# A nanobody at the helix-and-loop surface of SdhE

The nanobody covers a patch where helices meet loops on FAD assembly factor SdhE, from Gammaproteobacteria. The patch mixes hydrophobic side chains with charged and polar ones.

Target sequence: MDSIKRARLGWRCRRGMRELDVLLMRYMDRDYERADAAEQAAFETLLDFQDPEILDLLTGRLTAQDVRLQDVVERLLSND

Starting nanobody: EVQLVESGGGLVQAGGSLRLSCVASGIISESDLLAWYRQPPGNERDWVATINNVIIGEADSVKGRFTVSRDNAKNTLYLQMNSLEPEDTATYYCWDEARQIWGQGTLVTVSS

The predicted pose of the binder on its target:
């Protein structure tokens, strides 16, 4: 992944809400480059949502209809 | 300018069903989040359901009884309400997140 794309994704992960910023930046550090292209695209789709919708996905109030988006949600919640 | 118009509200007996519609006057992308909210008499507006092409959800209080859906060709959002209870009495509003606009509301009254 080129450095310009990583920098832009990192900027999109910093939303100004501490709880989200921690989880999204952790995904970038731990998971993004190891994920396949479909999961990477799903993570980028998740970043297009507003903060309340992302929180609702993490708490289960909203459900991903796409398996790869669901995979991202599960990774975000994992502490491994 | 997009406008949202709700319809389908009315008076119904407990245990009954209603289907609400919300028609948008302009083009809405299938990726735009559309939602239903409701405002019981004398109370705040509460979230009911949300849908776009990749996510869907209903509030716990209505899950299993209410189903949100949409017809993108008709620019229409639906709420199928089954097993209605008196506490479901409220004005139901359509919400377009991208444009930050509300519809005028449609009143649902559930009698015991």
């Amino acid at each position: 992944m080129d450095s310009i794309k990583r920098a832009r994704l990192g900027w999109r992960c910093r939303r100004g809400m501490r709880e989200l910023d921690v989880l999204l930046m952790r995904y970038m550090d731990r998971d993004y480059e190891r994920a396949d292209a479909a999961e990477q695209a799903a993570f980028e789709t998740l970043l297009d949502f507003q903060d309340p919708e992302i929180l609702d996905l993490l708490t289960g109030r909203l459900t991903a209809q796409d398996v790869r988006l669901q995979d991202v949600v599960e990774r975000l919640l994992s502490n491994d | 300018e997009v406008q949202l118009v709700e319809s389908g509200g009315g008076l119904v007996q407990a245990g009954g069903s209603l289907r609400l519609s919300c028609v948008a006057s302009g083009i809405i992308s299938e990726s735009d989040l559309l939602a239903w909210y409701r405002q019981p008499p004398g109370n705040e507006r509460d979230w009911v359901a949300t849908i776009n092409n990749v996510i869907i959800g209903e509030a716990d209080s209505v899950k299993g009884r209410f189903t949100v859906s949409r017809d993108n060709a008709k620019n229409t959002l639906y709420l199928q309400m089954n097993s209605l209870e008196p506490e479901d009495t409220a004005t139901y509003y359509c919400w377009d997140e991208a444009r930050q606009i509300w519809g005028q509301g449609t009143l649902v009254t559930v009698s015991s």

Numbering is sequential along each chain and follows no antibody scheme. The target's helices contribute Glu53, Leu57 and Leu69, while its loops supply Phe49 and the stretch from Arg61 to Gln65. Every structure and binding outcome here comes from computation, and none has been measured. Each mutant is compared with the baseline, the best design up to that point.

## CDR2 against the target's helix and loop

Problem: The binder's Ile55 rests against target Phe49 and Leu57 and makes a backbone hydrogen bond to Gln65. A mutant with leucine in place of Ile55 is predicted to bind about as well as the starting design. True or false?

Solution: False; predicted binding improves, and this mutant becomes the baseline. Leu55 lies against target Glu53, Leu57 and Leu62, and binder Ile56 gains a backbone hydrogen bond to target Thr63. Binder Glu97 is no longer near the like-charged Glu53, though binder Leu33 and Val54 lose their packing with target Phe49 and Leu69, respectively. Leucine branches farther from the backbone than isoleucine, which may let CDR2 settle more comfortably.

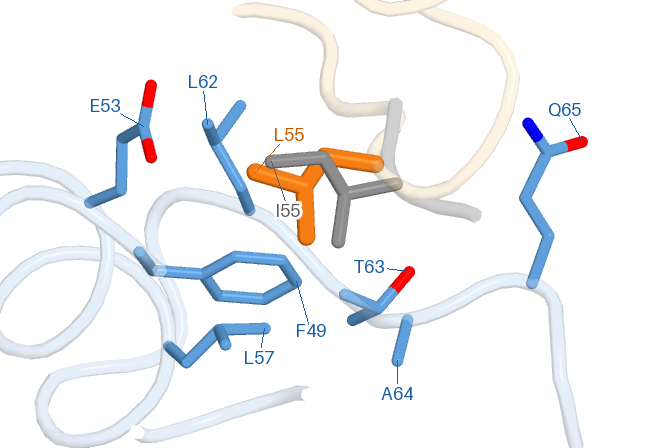
Leucine (orange) in place of Ile55 (gray), with target residues in blue, including Phe49, Glu53, Leu57 and Leu62. Throughout, dashed lines are the polar contacts of just the one model drawn; the discussion ignores those that don't recur across predictions.

Problem: Binder Ile56 pairs its backbone with that of target Thr63 and leans on Gln65. Could you say whether glutamate in place of Ile56 is a favourable mutation?

Solution: No, it is predicted to be unfavourable, and isoleucine stays. The hydrogen bonds to Thr63 survive, but the packing against Gln65 goes. Binder Trp47 also loses target Leu62, while Leu55 gains target Ala64. Backbone pairing apparently benefits from a nonpolar side chain alongside it.

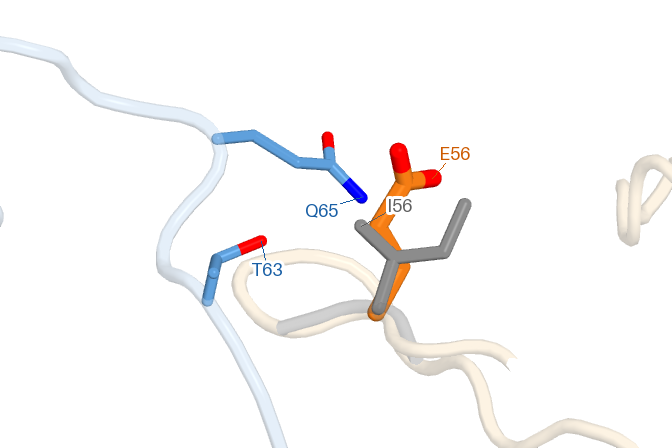
Glutamate in place of Ile56, with target Thr63 and Gln65.

Problem: Binder Gly57 only grazes target Arg61 and Leu62. If you try valine in place of Gly57, what outcome do you anticipate?

Solution: A large decline in predicted binding. The mutant cannot be placed on the target with confidence. Glycine has only a hydrogen for a side chain, so valine may crowd the target loop.

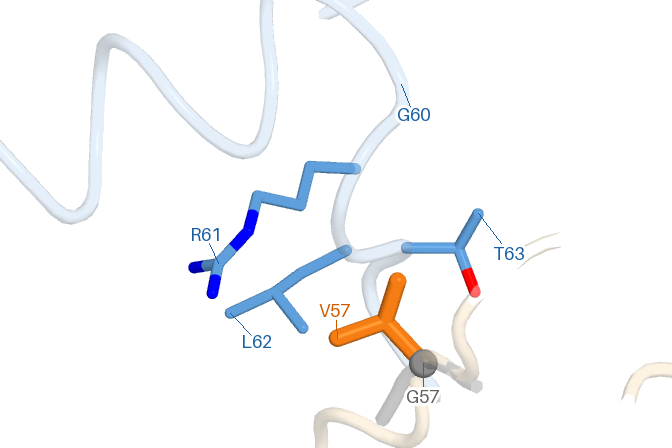
Valine in place of Gly57, overlaid on the baseline's pose beside target Gly60 to Thr63.

Problem: Binder Leu55 sits among target Glu53, Leu57 and Leu62. Is the binder improved by methionine in place of Leu55?

Solution: It appears not; predicted binding is about the same, and leucine stays. Met55 keeps those partners and reaches target Phe49, but binder Trp47 loses Leu62 and Ile56 loses a hydrogen bond to target Thr63. A flexible hydrophobic side chain of similar size seems a fair substitute.

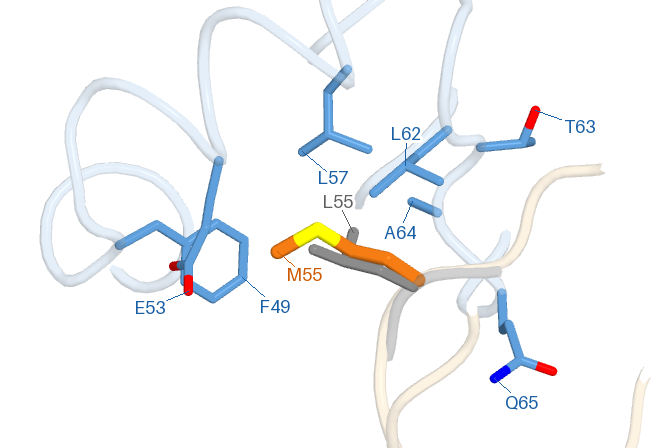
Methionine in place of Leu55, with target Phe49, Glu53, Leu57 and Leu62.

Problem: Another mutant has glutamate in place of Leu55, the binder residue touching target Glu53, Leu57 and Leu62. It and the baseline are expected to bind about equally. True or false?

Solution: False; its predicted binding is far worse, and no reliable pose emerges. A negative charge is probably costly to bury against leucines, especially beside the target's own acidic Glu53.

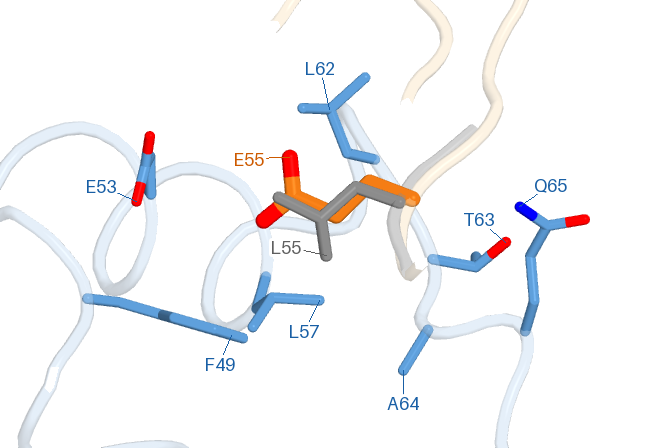
Glutamate in place of Leu55, overlaid on the baseline's pose with target Phe49, Glu53, Leu57 and Leu62.

## Around the target's Gln65

Problem: Binder Ile51 makes only glancing contact with target Gln65. Would you call leucine in place of Ile51 a favourable mutation?

Solution: It is neutral in the prediction and is not carried forward. Leu51 has no consistent contact with the target, so exchanging these similar hydrophobic residues probably matters little to the interface.

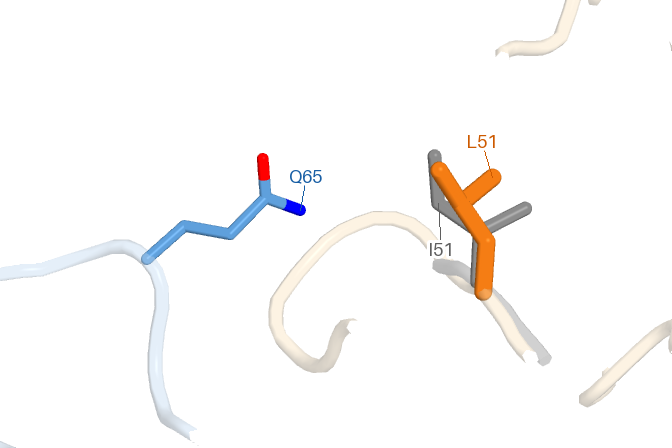
Leucine in place of Ile51, with target Gln65.

Problem: Binder Asn53 makes a backbone hydrogen bond to target Gln65. What would you expect from serine in place of Asn53?

Solution: Essentially no change in computed binding, so asparagine stays. Ser53 makes the same bond, which suggests that the asparagine side chain is not needed for it.

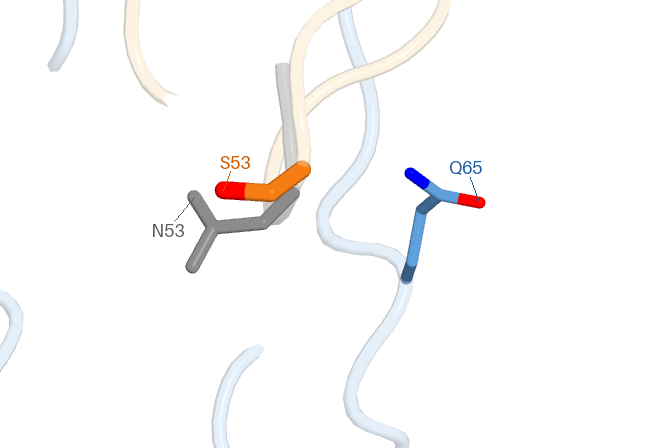
Serine in place of Asn53, with target Gln65.

## Around the target's Leu62

Problem: Binder Gly57 lies just within reach of target Arg61 and Leu62. Does methionine in place of Gly57 improve the binder?

Solution: It appears not; predicted binding worsens sharply, and the pose becomes uncertain. Methionine is unbranched and flexible, so valine's branching is unlikely to be the whole difficulty at this position.

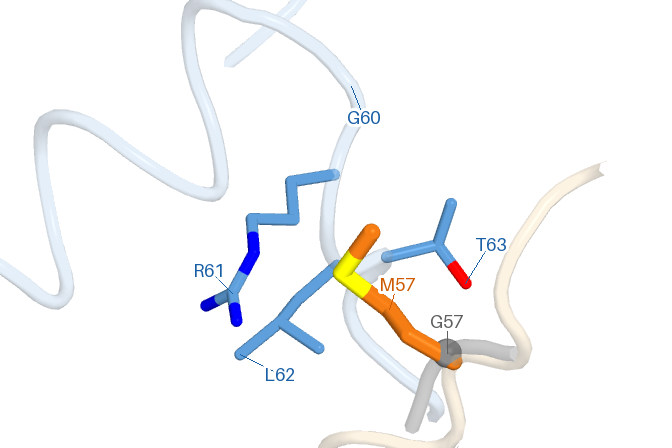
Methionine in place of Gly57, overlaid on the baseline's pose beside target Gly60 to Thr63.

Problem: Binder Leu55 reaches target Glu53, Leu57 and Leu62. Valine in place of Leu55 leaves predicted binding about equal. True or false?

Solution: False; the mutant is predicted to bind far worse and has no dependable pose. Valine is hydrophobic, but it is shorter and, like the original isoleucine, branches next to the backbone. It probably cannot fill the space as leucine does.

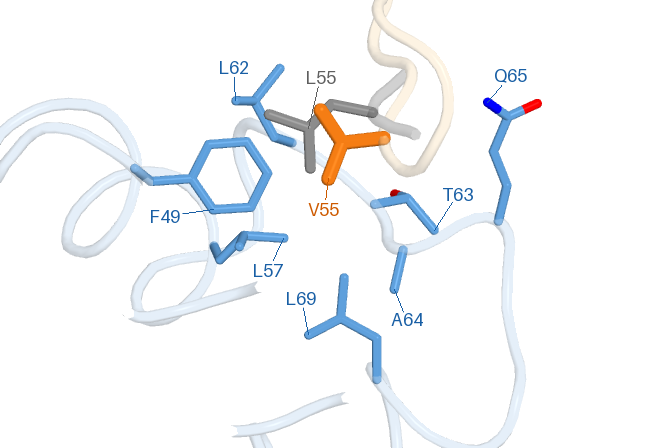
Valine in place of Leu55, with target Phe49, Leu57, Leu62 and Leu69.

Problem: Is arginine in place of Gly57, where the binder skims target Arg61 and Leu62, a favourable mutation?

Solution: No, it is computed to be strongly unfavourable, with no trustworthy placement on the target. Repulsion from Arg61 could contribute, but uncharged replacements also fare badly, so lack of room is the simpler inference.

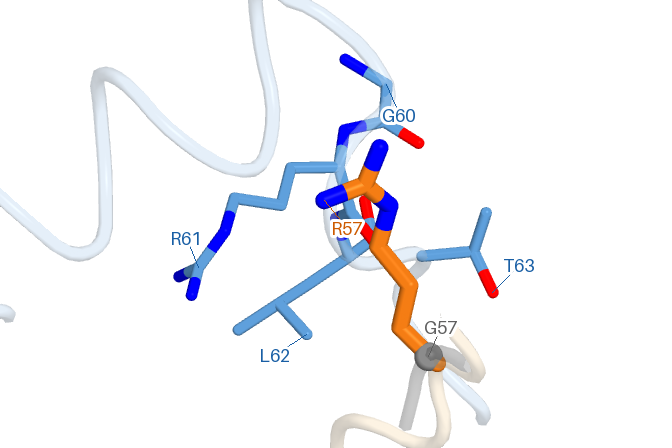
Arginine in place of Gly57, overlaid on the baseline's pose beside target Gly60 to Thr63.

## CDR1 and CDR2 near the target's Glu53 and Leu62

Problem: Ser31, in the binder's CDR1, has no lasting contact with the target. If you put arginine in place of Ser31, what do you anticipate?

Solution: An improvement in predicted binding, and Arg31 joins Leu55 in the baseline. The arginine just brushes target Glu53. Attraction between opposite charges is a plausible reason, though so faint a contact does not establish it.

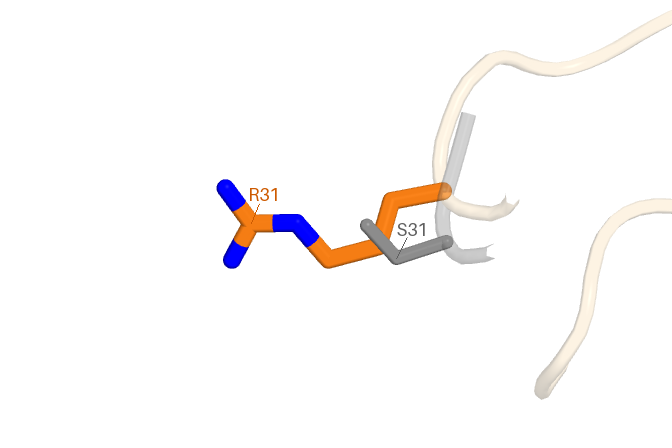
Arginine in place of Ser31, with no target residue near enough to be drawn.

Problem: Binder Leu55 nestles against target Glu53, Leu57 and Leu62. Is the binder improved by tyrosine in place of Leu55?

Solution: It appears not; modelled binding falls steeply, and no convincing pose is found. The rigid ring and its hydroxyl are probably too bulky for a site that accepts leucine or methionine.

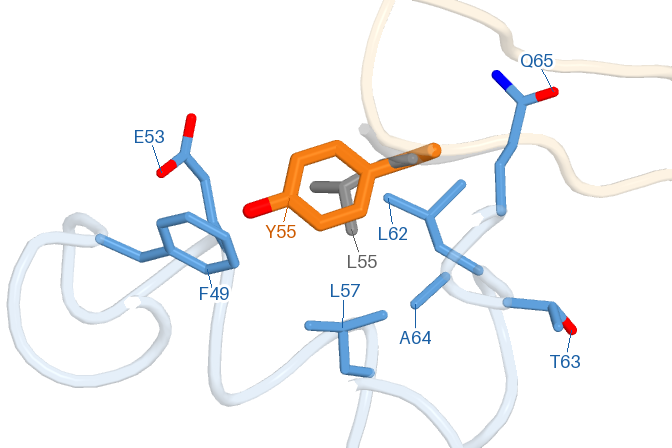
Tyrosine in place of Leu55, with target Phe49, Glu53, Leu57 and Leu62.

Problem: Leu33, in CDR1, lightly touches target Glu53. A mutant with isoleucine in place of Leu33 is predicted to bind about as well as the baseline. True or false?

Solution: False; it is predicted to bind far worse, so leucine stays. Ile33 actually packs more closely on Glu53, and the contacts do not explain the decline. Branching beside the backbone may disturb the nanobody's local shape.

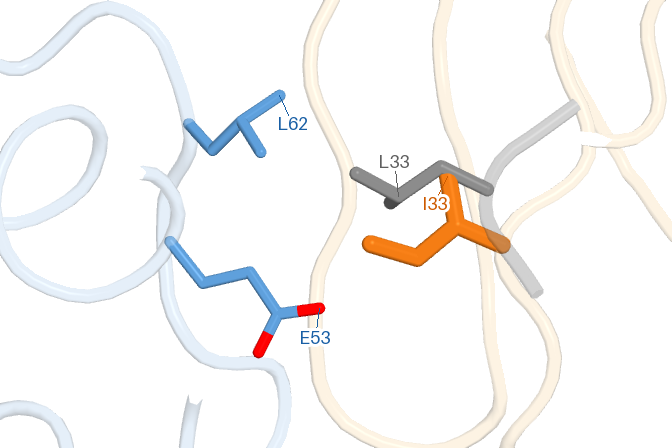
Isoleucine in place of Leu33, with target Glu53 and Leu62.

Problem: Binder Gly57 has marginal contact with target Arg61 and Leu62. Could you say whether threonine in place of Gly57 is favourable?

Solution: No, it is predicted to be highly unfavourable, and the pose is left in doubt. Hydrophobic, charged and polar replacements now share this outcome. The position probably needs either glycine's small size or a backbone conformation that other residues adopt poorly.

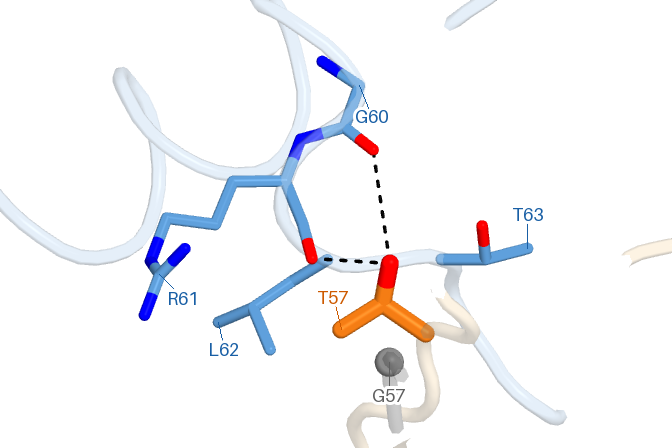
Threonine in place of Gly57, beside target Gly60 to Thr63.

## CDR2 beside the target's Gln65 and Phe49

Problem: Binder Asn52 forms a backbone hydrogen bond to target Gln65. What outcome would you anticipate with threonine in place of Asn52?

Solution: A large decline in computed binding, so asparagine stays. Thr52 loses the bond and only grazes target Glu53 and Gln65, although binder Leu55 gains contact with target Ala64. Asparagine likely helps align CDR2 with the target loop.

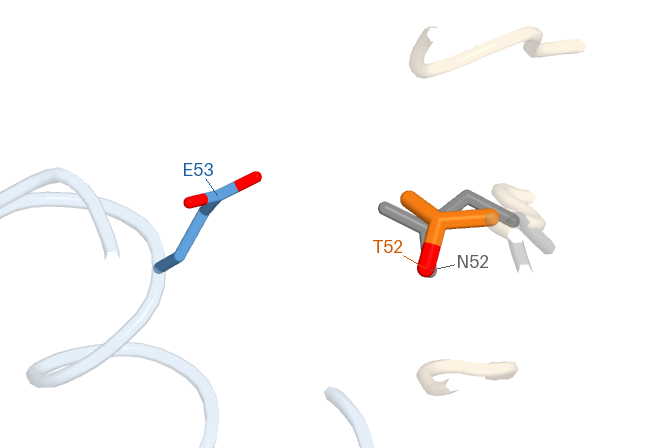
Threonine in place of Asn52, with target Glu53.

Problem: Binder Val54 rests on target Phe49 and shares a backbone-to-backbone hydrogen bond with Gln65. Does methionine in place of Val54 improve the binder?

Solution: It appears so; predicted binding is better, and Met54 enters the baseline. It keeps both interactions and adds no partner, so the contacts alone do not explain the gain. The longer, sulfur-containing side chain may fit the aromatic ring of Phe49 more snugly.

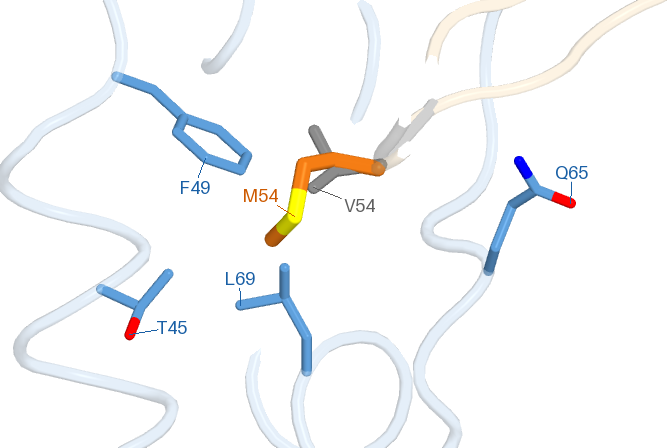
Methionine in place of Val54, with target Thr45, Phe49, Gln65 and Leu69.

Problem: Binder Ile51 scarcely meets target Gln65. With threonine in place of Ile51, predicted binding stays about equal to the baseline's. True or false?

Solution: False; predicted binding is worse, and isoleucine stays. Thr51 makes no persistent target contact, and its neighbour Asn52 loses the hydrogen bond to Gln65, while Leu55 picks up target Ala64. Since leucine is tolerated here, a sizeable hydrophobic side chain may support CDR2 from within the nanobody.

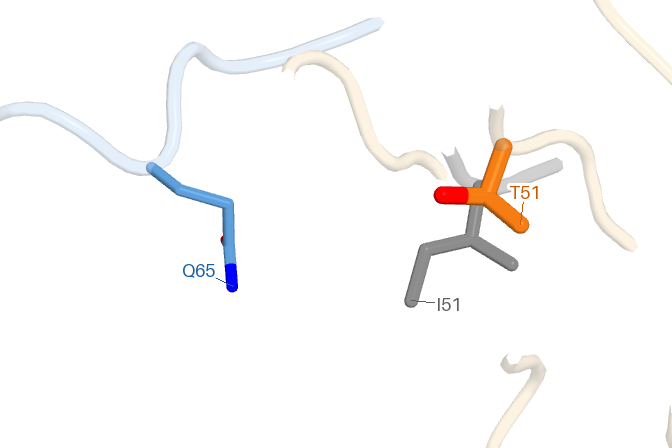
Threonine in place of Ile51, with target Gln65.

## The whole interface

The best design carries leucine in place of Ile55, arginine in place of Ser31 and methionine in place of Val54. It is predicted to bind far better than the starting nanobody, and its interface is modelled with confidence.

Final nanobody: EVQLVESGGGLVQAGGSLRLSCVASGIISERDLLAWYRQPPGNERDWVATINNMLIGEADSVKGRFTVSRDNAKNTLYLQMNSLEPEDTATYYCWDEARQIWGQGTLVTVSS

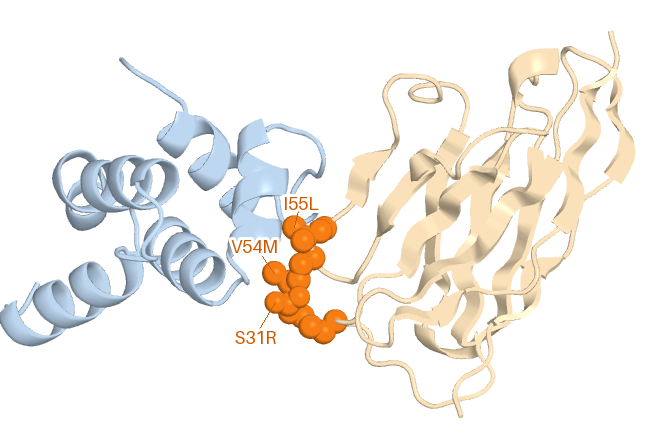
The final complex, with the target pale blue, the binder pale orange and the side chains that differ from the start as orange spheres.

The predictions favour an interface carried by CDR2. Binder Met54 and Ile56 pair their backbones with target Gln65 and Thr63, respectively, and Asn52 adds a hydrogen bond to Gln65. Met54 covers target Phe49, while Leu55 lies against target Phe49, Glu53, Leu57 and Leu62. Alongside them, binder Thr50 meets Leu62 and framework Trp47 meets target Arg61.

On the binder, the favoured side chains are leucine or methionine at 55, methionine over valine at 54, isoleucine over glutamate at 56, asparagine over threonine at 52, and glycine at 57. Isoleucine or leucine suits 51, and asparagine or serine suits 53. In CDR1, the predictions prefer arginine at 31 and leucine at 33. They argue against adding a side chain at 57, putting a short, acidic or bulky aromatic residue at 55, and using threonine at 51 or isoleucine at 33.